Edits to a nanobody modelled against a bacterial Fe2OG dioxygenase domain-containing protein

The starting design is a nanobody that lays its CDR2, CDR3 and part of its framework against the strands and adjoining loops of a bacterial Fe2OG dioxygenase domain-containing protein. All structures are predicted, and every effect on binding is a computational judgement of the modelled interface, not a measurement. Numbering runs sequentially along each chain rather than by an antibody scheme.

Target sequence: MASALSACGRGRSLAERLAEAEVFSRPPDQLIVHEYEPGQGISAHVDAPAFGSVIASLSLGSAVEVELRWRELRVQRLIAPGSLLILSGLARSRFTHAIPARKSDPLPEGGRQQRGRRVSLTFRTVTR

Starting design: QVQLQESGGGSVQPGGSLTLSCAASGYISSDAVMGWFRQAPGKENEGVAAIDGLTGRTTYADSVKGRFTISRDNAKDTVYLRMNSLKPEDTAIYYCASFYFIGSGPAGPDYWGQGTQVTVSS

Here is the predicted structure of the unmutated complex.
Amino acid sequence: MASALSACGRGRSLAERLAEAEVFSRPPDQLIVHEYEPGQGISAHVDAPAFGSVIASLSLGSAVEVELRWRELRVQRLIAPGSLLILSGLARSRFTHAIPARKSDPLPEGGRQQRGRRVSLTFRTVTR
Amino acid sequence: QVQLQESGGGSVQPGGSLTLSCAASGYISSDAVMGWFRQAPGKENEGVAAIDGLTGRTTYADSVKGRFTISRDNAKDTVYLRMNSLKPEDTAIYYCASFYFIGSGPAGPDYWGQGTQVTVSS
Repeated sequence: MASALSACGRGRSLAERLAEAEVFSRPPDQLIVHEYEPGQGISAHVDAPAFGSVIASLSLGSAVEVELRWRELRVQRLIAPGSLLILSGLARSRFTHAIPARKSDPLPEGGRQQRGRRVSLTFRTVTR
Repeated sequence: QVQLQESGGGSVQPGGSLTLSCAASGYISSDAVMGWFRQAPGKENEGVAAIDGLTGRTTYADSVKGRFTISRDNAKDTVYLRMNSLKPEDTAIYYCASFYFIGSGPAGPDYWGQGTQVTVSS
């Protein structure tokens, strides 16, 4: 009885919430779950054109640095747990994105932060 | 709708200096990355410099390091590119752009300026 009164079970998925927040123009129809241990990364790439113009990745567990590159330009951001990486426009289509394969990341204020176990939830739309 | 407007382009002799400005006509998130890109006749677009609005970190193409400096004012509505020791190969149309890739809500669209010509010739 009490669980039926919570609003969390009203059938709105995380994908629907992303569309309501206008991250996507419609709910994304693909979800990819990856788990990373410290030291694991992902090589620089651009996601395939078959996926839509927006890619969103929810980061859980541990912080990690993401690097975007267009030729020699490099932009890095530390992605905190609970934050959403949103790739659209240039970040989706021109910059490659990567997670360096290492066990720690530099902090903006100096020093380094050790990586822990991280889970990403990556949402995409399949274009046709 | 935000519009980016470049100014400060022109002609200079080799070794000269120019400062480009890029002013926004509307709100751009403080987290946005602002950058300068250029296209010379018959060449591909290339990134020149970028500044991360969140961290203040800057990045440069190797061909301009030590000669060009990107900066952003505290109001985050104007970005500058100071260009020193200009060379003929710096001749191009320079474009200002903004984008971002981390948010807690919808990402704003990318914005591009219309470009400003820089010509370096003797």

In CDR3, binder F99 rests against target L90 and F95, while F101 lies among target L68, V75, R77 and L85. The backbones of binder F101 and G103 hydrogen-bond to those of target I86 and L84, respectively. Binder D52 and E44 form salt bridges with target R77 and R71, and framework F37 covers target W70 and L73. This design is the first running best.

The first design carries D110T, in CDR3, and ranks far worse than the start. Binder D110 lies against target G89 and L90 and hydrogen-bonds to the L90 backbone. With threonine, the complex cannot be modelled with confidence. The carboxylate may be an anchor that a shorter-reaching, neutral hydroxyl cannot replace.

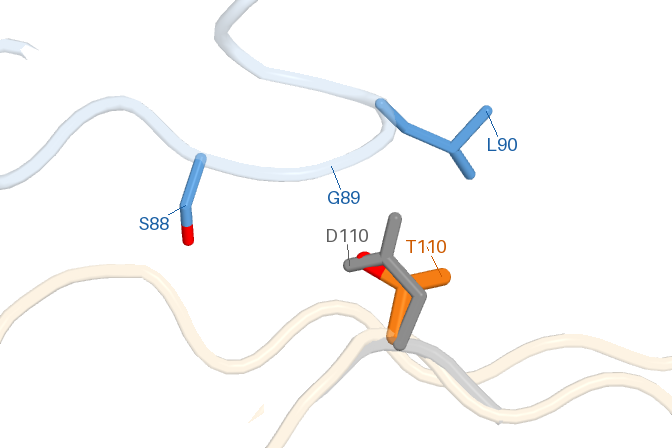
D110T near target S88, G89 and L90, with the variant laid onto the earlier pose; in the close-ups, old side chains are gray, new ones orange and target residues blue. These views use one predicted model apiece and draw its polar contacts as dashes; the discussion ignores those that don't recur across predictions.

Next, the CDR1 edit D31E leaves the ranking about level. Both residues hydrogen-bond to target R77 through their own backbone, which probably explains why a longer side chain matters little. D31 stays.

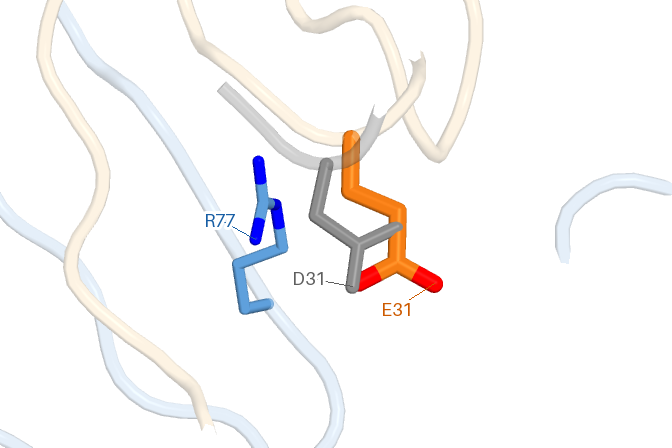
D31E beside target R77.

F99Y, in CDR3, brings a large predicted loss. The phenylalanine meets target L90 and F95, whereas the tyrosine design yields no reliable pose. An added hydroxyl may be hard to accommodate in this nonpolar patch, though there are no dependable new contacts to confirm that.

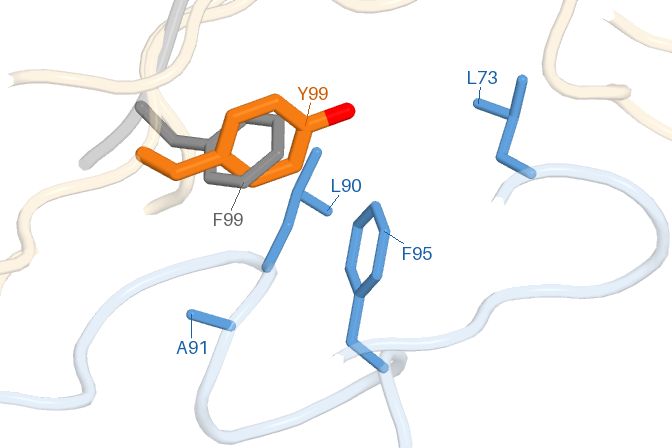
F99Y with target L73, L90, A91 and F95.

With A107H, also in CDR3, the design ranks about the same. Alanine only grazes target I86 and S88, while histidine settles against I86, and binder R57 gains a salt bridge to target E65. These additions bring no clear benefit, and the start remains the running best.

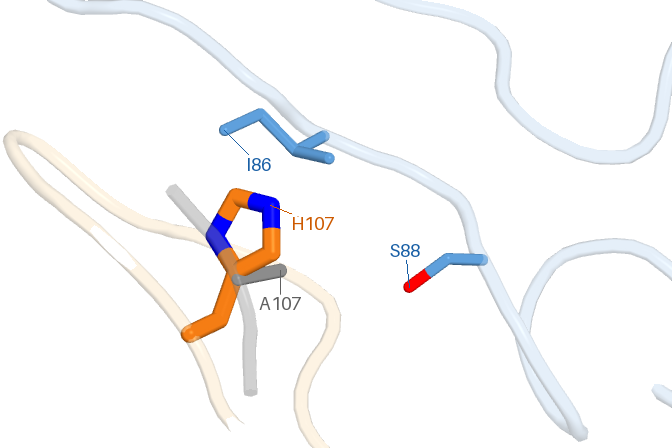
A107H next to target I86 and S88.

The next design pairs the CDR3 edits I102T and A107P, and it ranks better. Binder I102 leans on target R77 and I79; threonine only brushes these and the L84 to I86 stretch. Proline at 107 makes fuller contact than alanine, fitting against target V23, I86 and S88. Its ring may both cover nonpolar surface and stiffen the loop, but the gain cannot be assigned to either edit alone. Both are carried forward in the new running best.

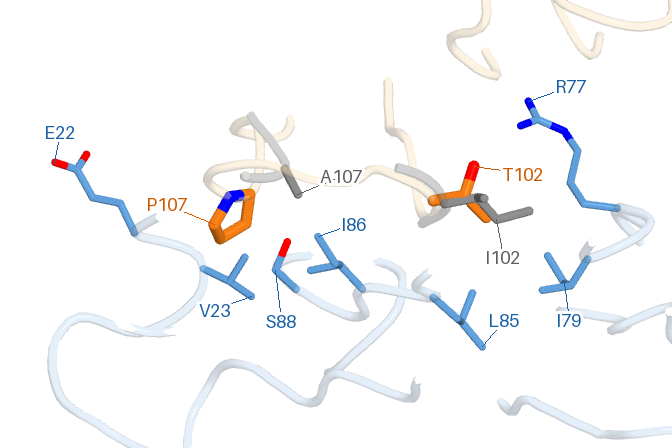
I102T and A107P with target E22, V23, R77, I79, L85, I86 and S88.

T102D underperforms this running best in silico. Of the light contacts made by threonine, aspartate retains only those with target L84 and I86, and it forms no salt bridge with R77. A plausible cost is an unpaired charge beside a largely hydrophobic strand.

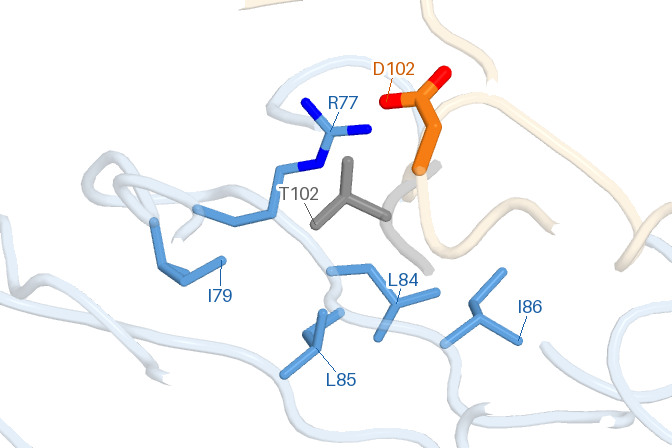
T102D with target R77, I79, L84, L85 and I86.

The CDR3 edit P106R gives a predicted loss. Arginine keeps the proline's contact with target E22 and adds a salt bridge to it, along with a backbone hydrogen bond to target A21. Binder T102 and P107 also gain contact with target R77 and V54, respectively. The richer contacts do not explain the result; the proline may matter for holding the loop's shape.

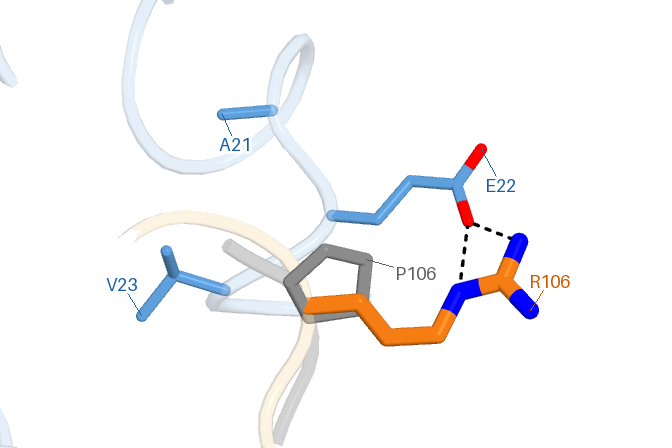
P106R beside target A21, E22 and V23.

A design with F99L ranks worse than the running best. Leucine still meets target L90 and F95, and binder P107 picks up target V54. Since the partners at 99 are unchanged, the inference is that a smaller aliphatic side chain fills the patch less well than a flat aromatic ring.

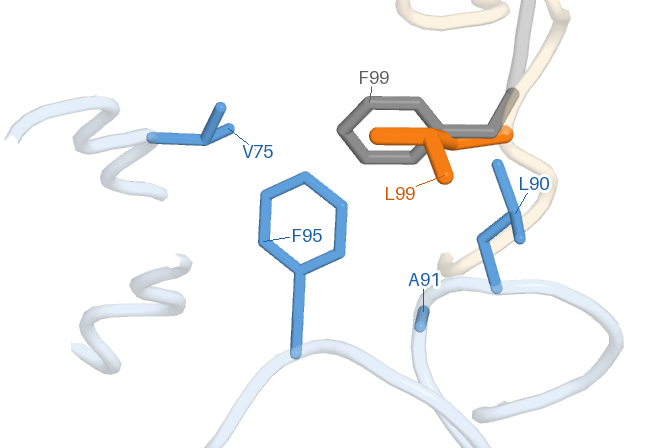
F99L with target V75, L90, A91 and F95.

F99Y together with G103S, both in CDR3, also underperforms in silico. Here tyrosine does sit against target L90 and F95. Serine at 103 lacks the glycine's backbone hydrogen bond to target L84 and only skims L84 and I86. Binder F101 trades target L85 for A91 and F95, suggesting a shifted loop. The edits cannot be separated here, though the result agrees with the earlier loss for tyrosine.

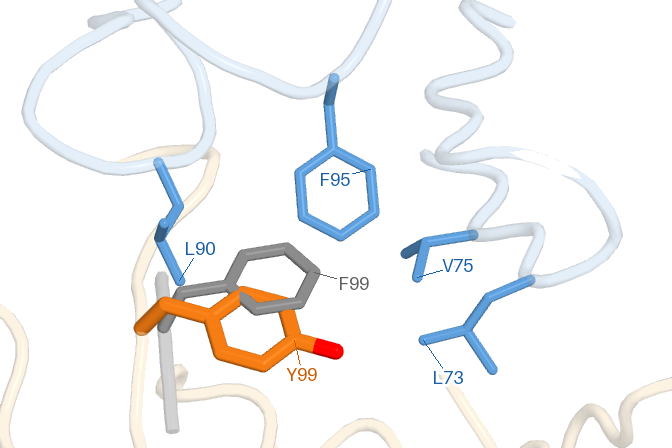
F99Y with target L73, V75, L90 and F95.

P107Q makes no clear difference to the ranking. Glutamine keeps the contact with target I86 but gives up V23 and S88. The proline ring and its wider contacts therefore seem dispensable, although P107 stays in the running best.

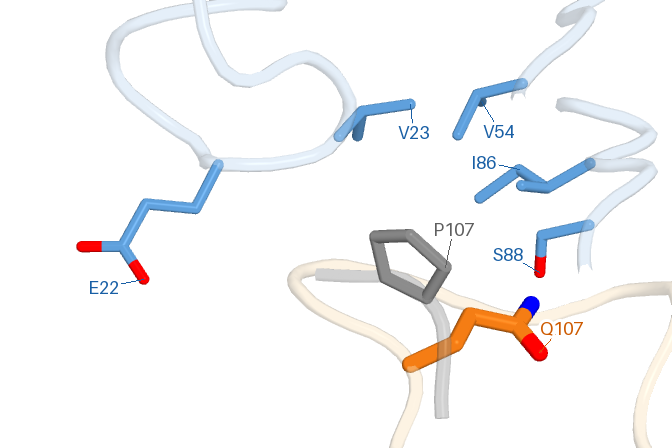
P107Q with target E22, V23, V54, I86 and S88.

At the same position, P107T ranks worse. Threonine makes only glancing contact with target I86 and S88. Binder F101 loses target L85, and the backbone hydrogen bonds from F101 and G103 to the target strand disappear. Given that alanine and histidine rank alike, as do proline and glutamine, threonine's branching next to the backbone may be what unsettles the loop.

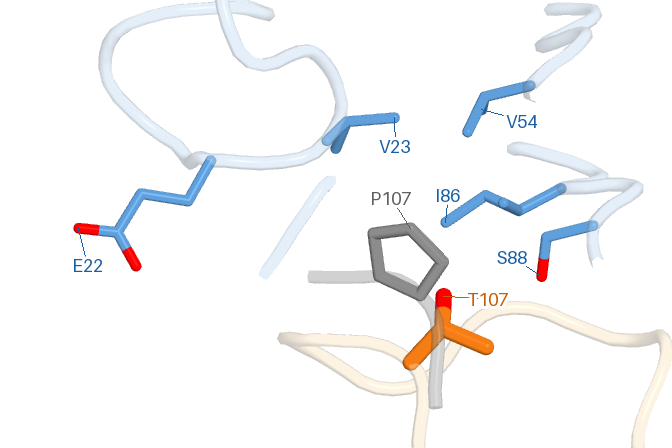
P107T with target E22, V23, V54, I86 and S88.

The CDR3 edit S104P is about neutral in silico. Serine lightly touches target L84 and I86, and proline has no consistent partner. The hydrogen bond between binder G103 and target L84 is lost without evident penalty, so it appears to be optional. S104 is retained.

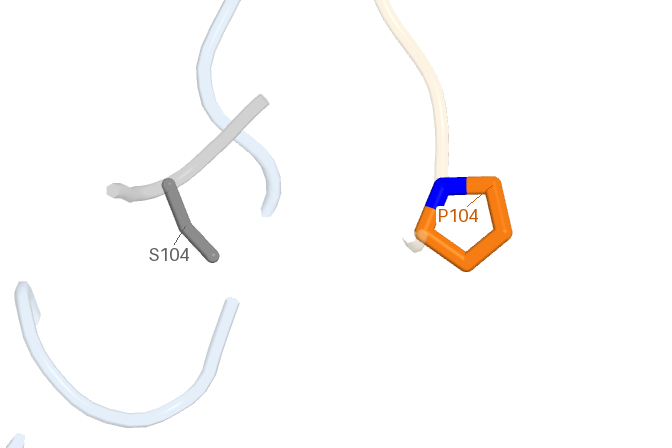
S104P, with the old binder laid onto the new pose and no target residue close enough to be drawn.

T102A likewise ranks about level with the running best. Alanine keeps faint contact with target R77, I79, L84 and L85, while binder P106 and P107 lose target E22 and S88, respectively. The threonine hydroxyl seems to contribute little at this stage, and the edit is not carried forward.

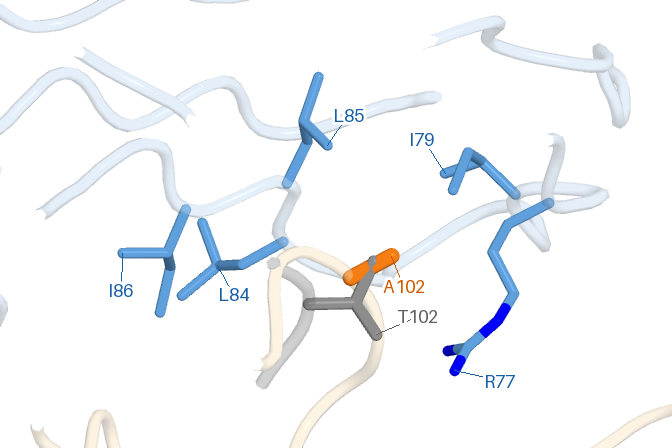
T102A with target R77, I79, L84, L85 and I86.

G108D, in CDR3, brings a predicted gain. Glycine and aspartate both merely graze target S88, and the change at the interface is that binder P107 reaches target V54. That contact also appears in designs that rank worse, so it does not account for the gain. Replacing a flexible glycine may help set the loop's conformation. This design becomes the running best.

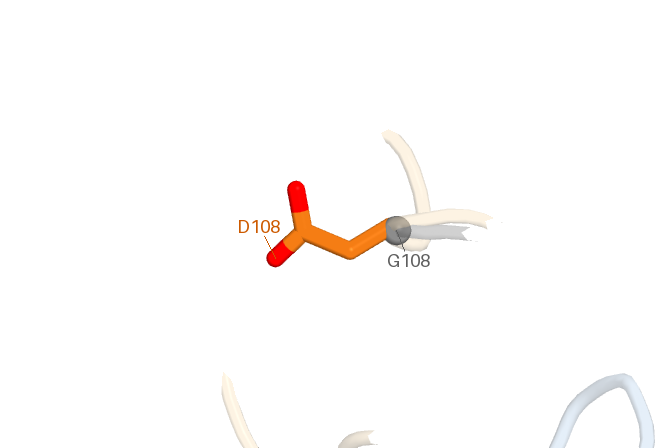
G108D, with no target residue close enough to be drawn.

T59N, in CDR2, outperforms that running best in silico. Threonine lies against target L73 and R74 and hydrogen-bonds to the R74 backbone. Asparagine gives up L73 but keeps both R74 interactions and adds a hydrogen bond to target Q76; its amide, both donor and acceptor, seems suited to this polar stretch of strand. Binder R57 now rests against Q76 too, binder E44 regains its salt bridge with target R71, and binder A61 replaces D62 against the side of target E72. The bond from binder G103 to target L84 is lost. The edit is kept.

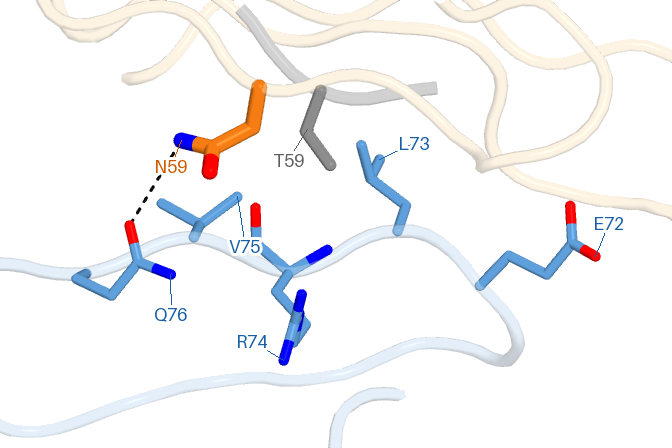
T59N along target E72, L73, R74, V75 and Q76.

The best design overall combines T59N, I102T, A107P and G108D. It ranks far better than the start, and its interface is predicted with confidence.

Final design: QVQLQESGGGSVQPGGSLTLSCAASGYISSDAVMGWFRQAPGKENEGVAAIDGLTGRTNYADSVKGRFTISRDNAKDTVYLRMNSLKPEDTAIYYCASFYFTGSGPPDPDYWGQGTQVTVSS

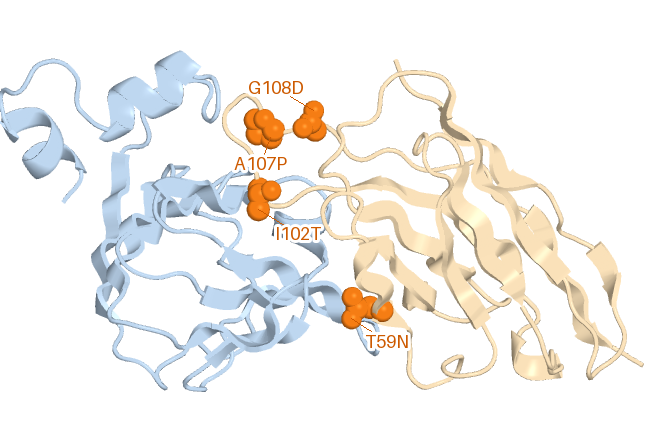
The whole final complex, with the target pale blue, the binder pale orange and the side chains that differ from the start as orange spheres.

Against this target, the predictions favor a hydrophobic CDR3 core with polar anchors around it. They favor phenylalanine at binder position 99, against target L90 and F95, and aspartate at 110, bonded to the L90 backbone. Binder F101, bonded to the backbone of target I86, and the salt bridge from binder D52 to target R77 are central to the final model, though neither residue is edited. Asparagine is preferred to threonine at binder 59, where it bridges target R74 and Q76.

Within the rest of CDR3, the predictions favor a small neutral residue at 102, proline at 106, proline or glutamine at 107, and aspartate over glycine at 108. They disfavor tyrosine or leucine at 99, threonine at 107 or 110, aspartate at 102 and arginine at 106, even though that arginine adds a salt bridge.